Design review of a minibinder against a Flavobacterium YdhG-like protein

This site posed the problem of covering a hydrophobic patch, spread over strands and helices, while accommodating the charged side chains and exposed backbone at its rim. The target was a YdhG-like domain-containing protein from Flavobacterium, possibly a single domain of it, and the binder was a 65-residue helical miniprotein. All structures and binding effects described here were computed rather than measured, and they may be mistaken.

Target sequence: MLHNIKWGSDVYSVGKRNVLGIAGFKNFFAIWFFEGHLLADHQEVLVNAQEGKTKFLRQWRFTDIAELDKNTVMAYVFEAIENAKTKPKPI

Starting design: DPESPETVRRVRRLILKFFRSGNREGLSPSERSYLEAVRRLARENGEIGARFLTEFLKVLIEEAQ

In silico complex, binder last:
């Protein structure tokens, strides 16, 4: 998985397919999943921060680094990587 | 400087120790104090939280090898 800075944010890709990005805001920080619509979201944490603009982007927001659970974050990130390797790119 | 090489190395060391111990109980008192300071700063400035999250993801991916 490649790390690049795109659009002022850290972006991680598999090949040319963007998987996730990281962004900081005034009062929270987040993981952006470029194809978050494909994630099962068993913890029900994902929101569509750009509702009405995209069907695919989802955001996982954090206000405290203590919210970062290794196993939960790993599950979401590796599902996103696997989706990028195995599922059709959206039209 | 939250982006200094020394700060990044300290943050990575804390994350690795936390991952290996499975909780905060494996951290020294000084490490716990530093983590609490970072928590406080990240609640008030999401850029600090985002930097921590970046290192957290890097460690997570490396440990999954």
């Amino acid at each position: 998985m490649l790390h690049n800075i795109k659009w002022g944010s850290d972006v991680y890709s598999v090949g040319k397919r963007n998987v996730l990005g990281i962004a900081g805001f005034k009062n929270f920080f987040a993981i952006w999943f470029f194809e978050g619509h494909l994630l099962a979201d068993h913890q029900e944490v994902l929101v569509n921060a750009q509702e009405g603009k995209t069907k695919f982007l989802r955001q996982w927001r954090f206000t405290d680094i203590a919210e970062l659970d290794k196993n939960t974050v790993m599950a979401y990130v590796f599902e996103a990587i696997e989706n990028a390797k195995t599922k059709p790119k959206p039209i | 400087d939250p982006e200094s090489p020394e700060t990044v190395r300290r943050v990575r060391r804390l994350i690795l120790k936390f991952f290996r111990s499975g909780n905060r109980e494996g951290l020294s008192p000084s490490e716990r104090s530093y983590l609490e300071a970072v928590r406080r700063l990240a609640r008030e400035n999401g850029e600090i939280g985002a930097r921590f999250l970046t290192e957290f993801l890097k460690v997570l991916i490396e440990e999954a090898q």

In the starting model, the binder's third helix laid F52, L53, F56, L57 and L60 across the patch, while R39 and R43 on its second helix formed salt bridges with target D64. This design began as the current lead, and each variant was built from and compared with the lead of the time.

Once R39K + L57W was made, the predicted interaction with the target was severely undermined. R39 had paired with target D64 and rested against I65 and A66, and L57 had touched target I22. The variant had no reliable pose. Lysine offers fewer hydrogen bonds than arginine and tryptophan needs more room than leucine, so either could have been responsible.

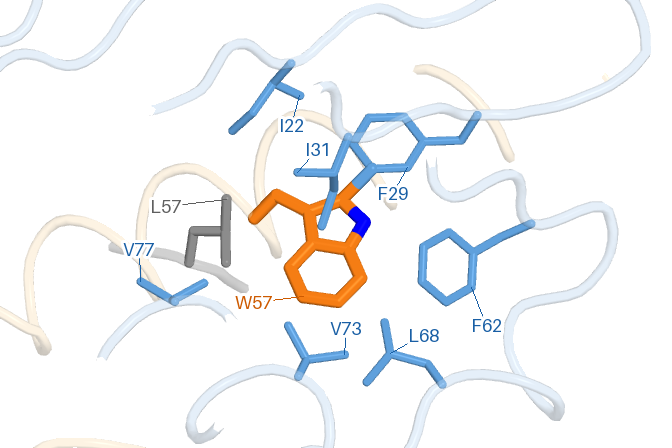
L57W is shown near target I22, F29 and I31, with the old side chain gray, the new one orange and target residues blue. Here and below, any dashes link polar atoms that lie close in one sampled model; a bond that most other predictions lack is treated as absent in the text.

Once R43Y + R51N was introduced, the modelled interaction weakened sharply, and its geometry became uncertain. R43 had bridged to target D64, whereas R51, on the third helix, had no lasting target contact. The lost charge pair was the likelier cause, though the edits were not separated.

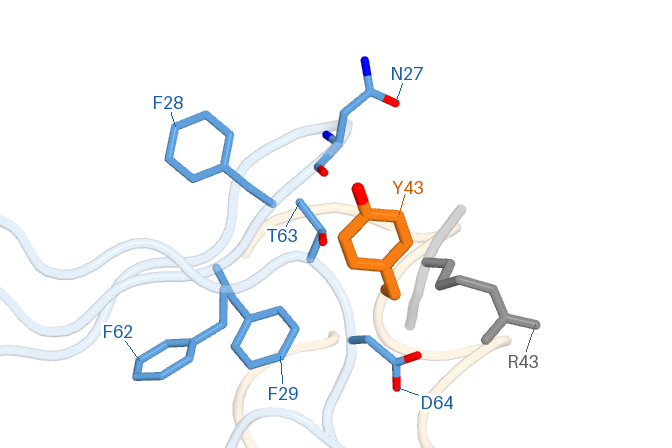
R43Y is shown near target F62, T63 and D64, with the variant laid onto the earlier design's pose.

In the F19L + E47R variant, predicted binding was about as strong as in the current lead, which was retained. On the first helix, L19 kept phenylalanine's contact with target K70 and added a backbone hydrogen bond to it. E47 had leaned on target G24, while R47 only grazed G24 and F25, suggesting an edge position tolerant of either charge.

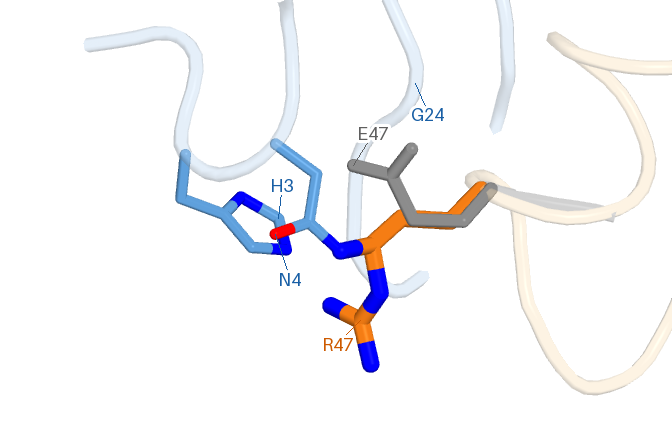
E47R is shown with target H3, N4 and G24.

With L60I, the computed interaction was essentially preserved, and the edit was not kept. Isoleucine still met target V73 and M74 but no longer reached F78, apparently a cheap loss for a side chain of equal size and similar hydrophobicity.

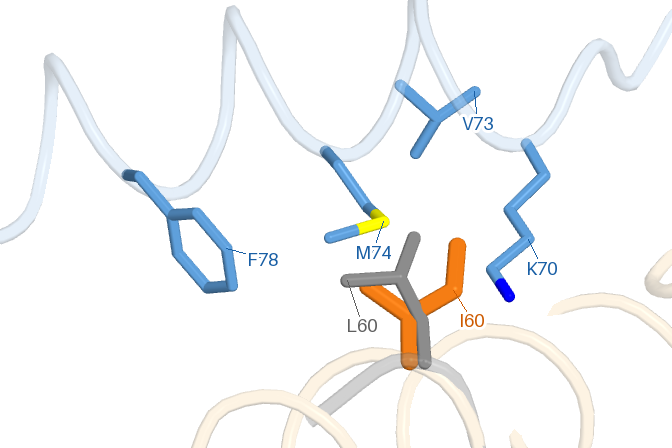
L60I is shown with target K70, V73, M74 and F78.

Once V38K + L60F was introduced, the predicted interaction strengthened, and this design became the current lead. On the second helix, K38 lay against target I65 as valine had. F60 kept target M74 and exchanged V73 and F78 for K70, whose long aliphatic stem can suit an aromatic face. Binder E63 gained a salt bridge to that lysine, I61 reached target V77 and F19 reached target A66, while T54 lost a hydrogen bond to target D10. This design alone could not apportion the credit.

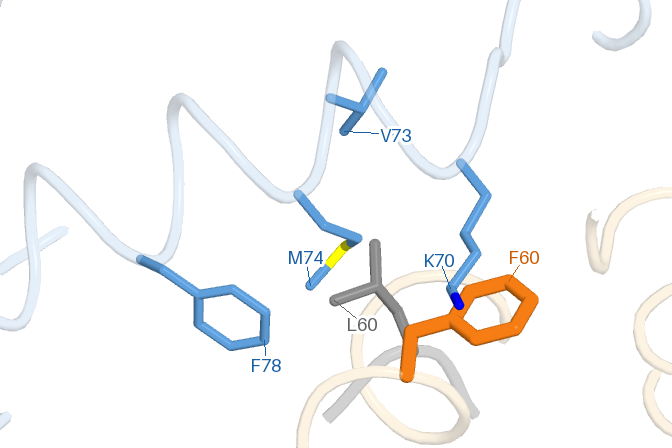
L60F is shown with target K70, V73, M74 and F78.

In the R43Q + N45Q variant, predicted binding was far weaker than in the current lead, with no dependable pose. R43 in this lead only skirted target D64 and its neighbours, and loop residue N45 only brushed target F25 and K26. Such light contacts explained little, although removing a positive charge near D64 may have mattered.

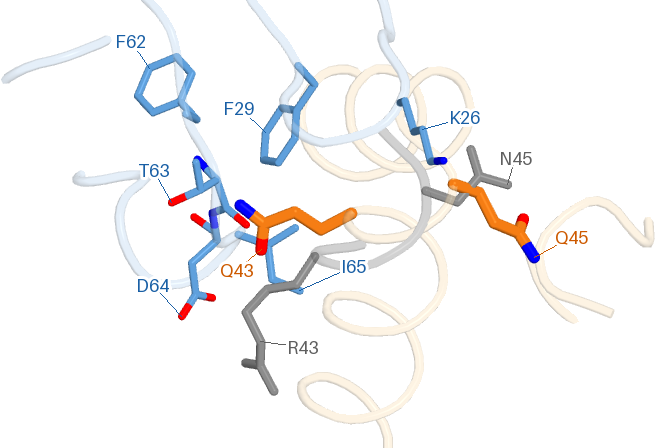
R43Q + N45Q is shown near target K26, T63 and D64, with the variant laid onto the earlier design's pose.

Once F60L was made, the modelled interaction was undermined. Leucine still touched target K70 and M74 and regained V73, so the ring's advantage presumably lay in its broader surface. Because K38 remained, this reversal showed that F60 contributed to the earlier predicted gain.

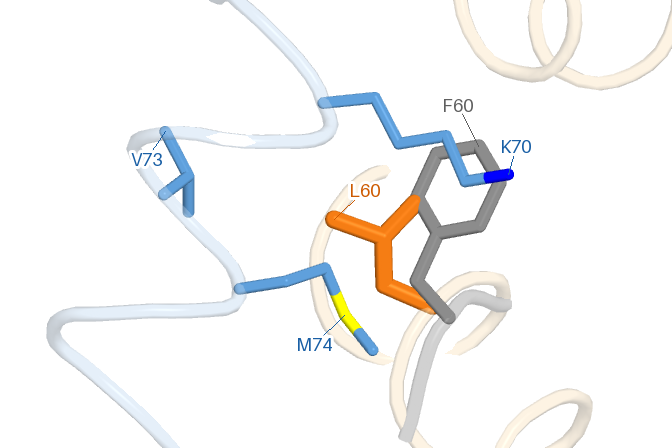
F60L is shown with target K70, V73 and M74.

With E44P + E47P, the computed interaction weakened greatly, and no trustworthy pose emerged. Both glutamates had been peripheral, E44 near target K26 and E47 near target G24 and F25. Prolines at these helix ends may have distorted the connecting turn, where G46 had hydrogen-bonded to the target backbone in the starting model.

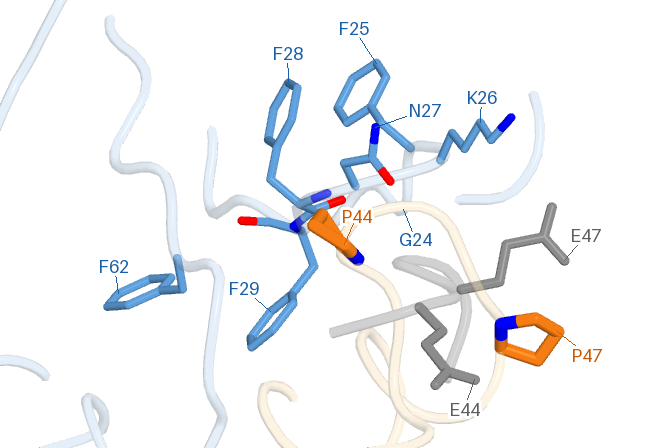
E44P + E47P is shown near target G24, F25 and K26, with the variant laid onto the earlier design's pose.

In the T54V variant, predicted binding was much weaker than in the current lead, and the binder could not be placed reliably. T54 had made only glancing contact with target D10 and I22, too little to explain the drop. Replacing a hydroxyl with a methyl beside an aspartate may have been unfavorable.

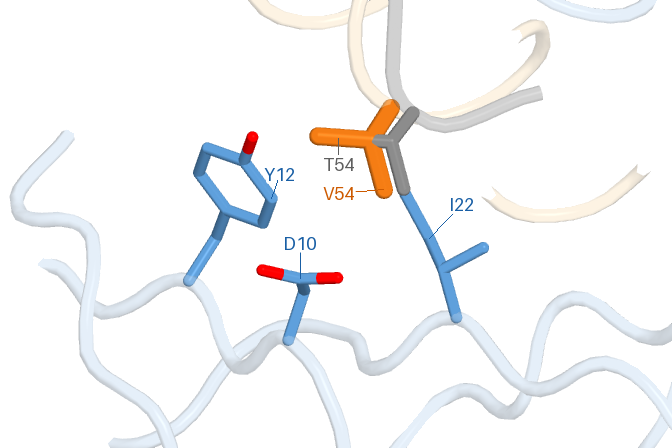
T54V is shown with target D10, Y12 and I22.

Once L53Y + F60M was made, the predicted interaction was badly undermined. L53 had nestled among target I22, F29, I31, F62 and L68. In a shifted pose, Y53 kept only F29 of these, lying against target I65 and hydrogen-bonding to D64. M60 kept target K70 but traded M74 for L68 and V73, F19 lost several contacts, and binder E55 approached the like-charged target D10. Tyrosine was plausibly too large and polar for the pocket, but the ring at 60 had gone too.

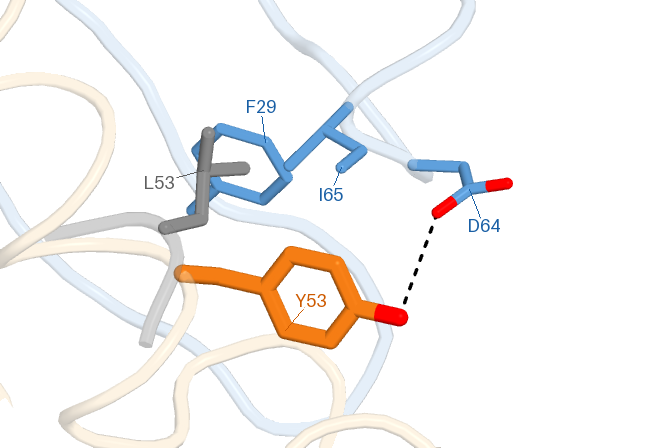
L53Y is shown with target F29, D64 and I65, with the old binder laid onto the new pose.

Once N45D was introduced, the modelled interaction persisted almost unaltered, and the lead stood. Like asparagine, aspartate merely brushed target F25 and K26, and its charge found no salt bridge with the lysine.

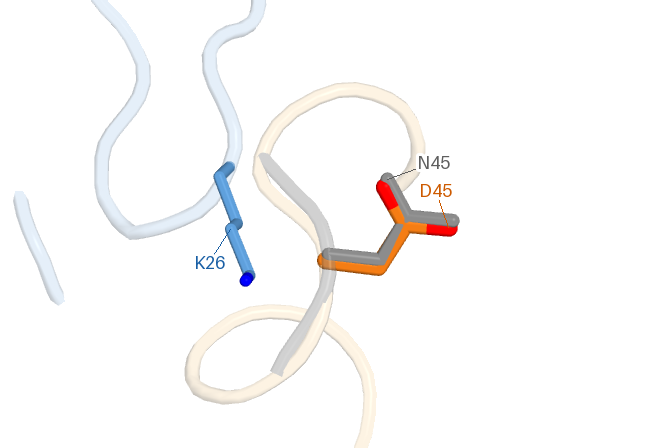
N45D is shown with target K26.

In the F56L variant, predicted binding was weaker than in the current lead. F56 had spanned target L68, K70 and V73, whereas leucine met target I65 instead. Binder F52 lost its hold on target I65 and L68, and new contacts elsewhere did not compensate. The smaller side chain probably left this stretch underfilled.

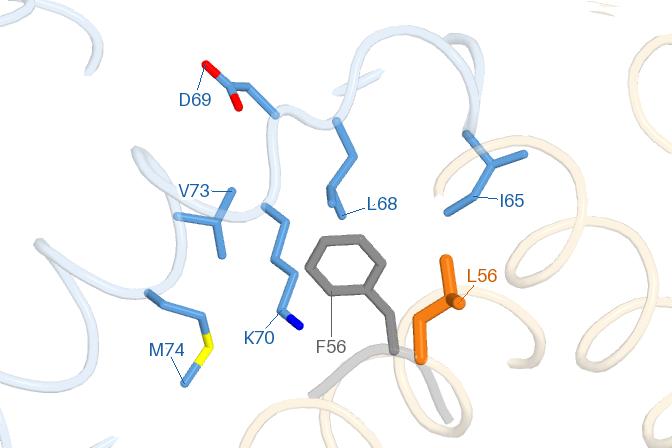
F56L is shown with target I65, L68, K70 and V73.

With F60A, the computed interaction was undermined. Alanine retained target M74 but could not reach K70, and neighbouring binder I61 lost target Y12 and V77. This again suggested that position 60 benefited from a broad side chain.

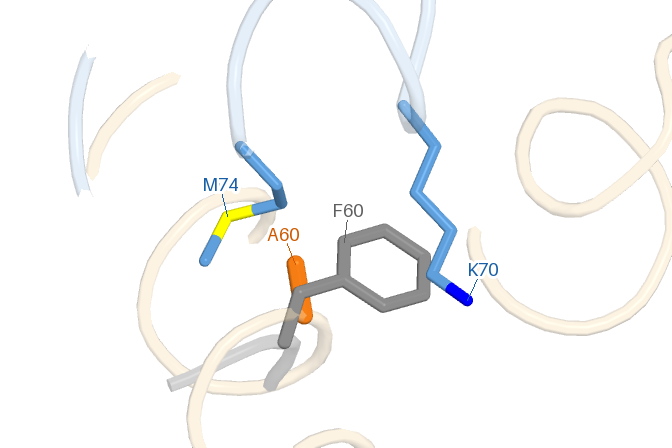
F60A is shown with target K70 and M74.

Once R39F + E44D was introduced, the predicted interaction weakened drastically, leaving no credible pose. Phenylalanine could not reproduce R39's salt bridge to target D64, a likelier cause than shortening E44 at the fringe near target K26, though neither was tested alone.

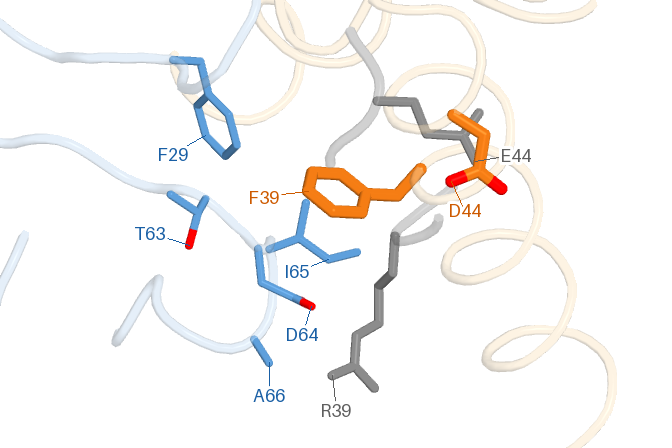
R39F + E44D is shown with target D64, I65 and A66.

In the F56W variant, modelled binding was about as strong as in the current lead, which stayed in place. Tryptophan kept target L68, K70 and V73 and added D69 and M74, but binder L53 lost target F62. The position seemed to accept a larger ring without profiting from it.

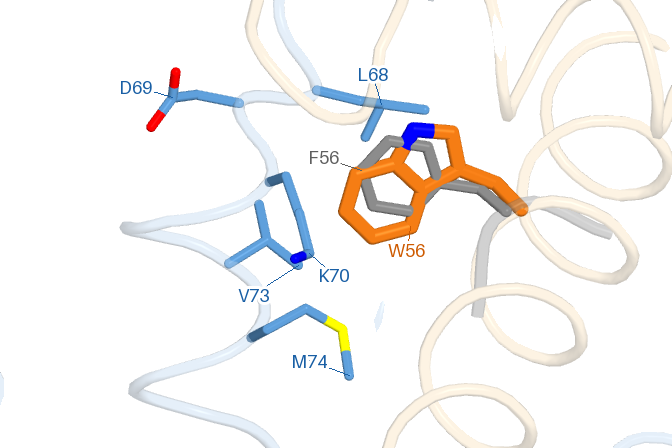
F56W is shown with target L68, D69, K70, V73 and M74.

Once N45H + L57F was made, the predicted interaction was heavily undermined, and the pose was unresolved. L57 had fitted against target L20, I22 and M74, where a rigid ring may have caused crowding. N45 lay at the rim and had tolerated aspartate, but histidine could not be ruled out as the cause.

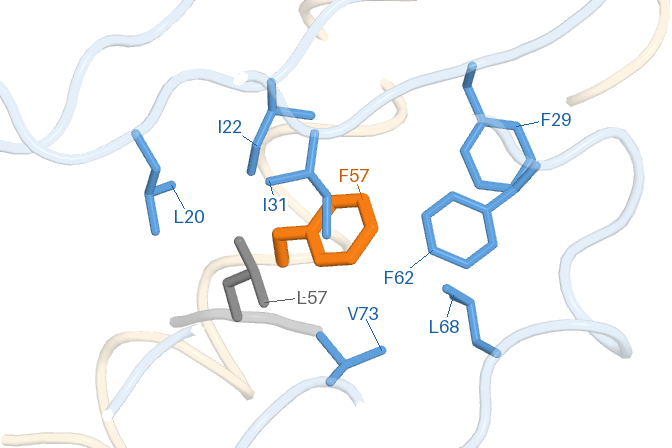
L57F is shown with target L20, I22 and I31.

Once A42S was introduced, the computed interaction strengthened, and this design became the current lead. On the second helix, alanine had sat just within reach of target F29, T63 and I65. Serine hydrogen-bonded to the backbone of I65, probably satisfying a polar group with little added bulk. Binder R39 also settled against target D64, while F19 lost target A66.

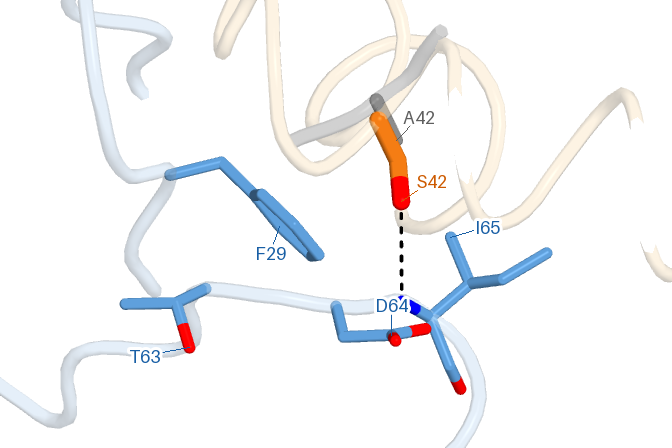
A42S is shown with target F29, T63, D64 and I65.

In the R39Y + L57A variant, predicted binding was far weaker than in the current lead, without a convincing pose. Tyrosine removed the charge paired with target D64, and alanine was presumably too short to cover target L20, I22 and M74. Either loss might have sufficed.

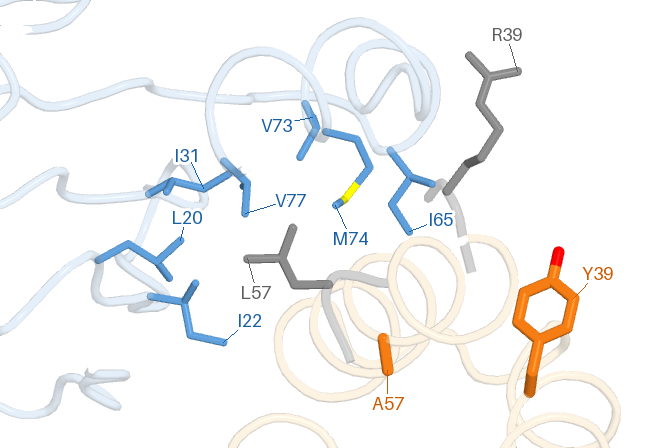
R39Y + L57A is shown with target L20, I22, I65 and M74.

The best design overall carried V38K + A42S + L60F. It was predicted to bind far better than the starting design, and its interface was modelled with confidence.

Final design: DPESPETVRRVRRLILKFFRSGNREGLSPSERSYLEAKRRLSRENGEIGARFLTEFLKVFIEEAQ

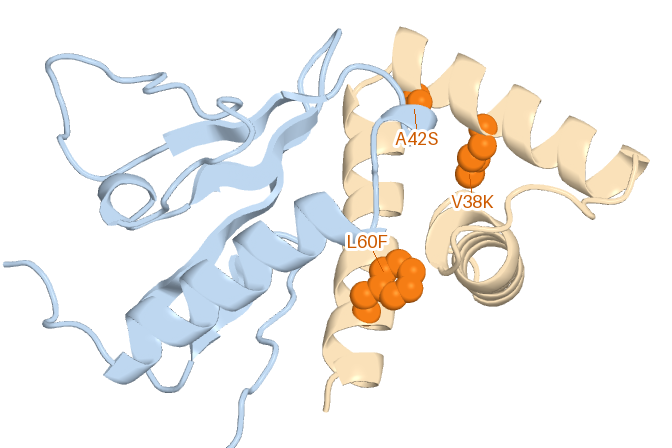
The final complex is shown with the target pale blue, the binder pale orange and the V38K, A42S and L60F side chains as orange spheres.

For this target, the predictions favored a hydrophobic third helix with well-matched side chains: leucine at 53 in the pocket around target F29, I31 and F62, leucine at 57 against target L20, I22 and M74, an aromatic ring at 56 over target L68 and V73, and phenylalanine at 60 against target K70 and M74. Binder F19 and F52 covered target I65 and L68. At the rim, the favored design placed R39 and R43 against target D64, a small hydroxyl at 42 against the target I65 backbone, G46 against the backbone of target F25 and K26, and E63 against target K70.

The predictions argued against smaller side chains at binder positions 56 and 60, and against valine at 54. They also disfavored replacing R39 or R43, resizing L53 or L57, and putting prolines around the turn, although that evidence came only from paired edits.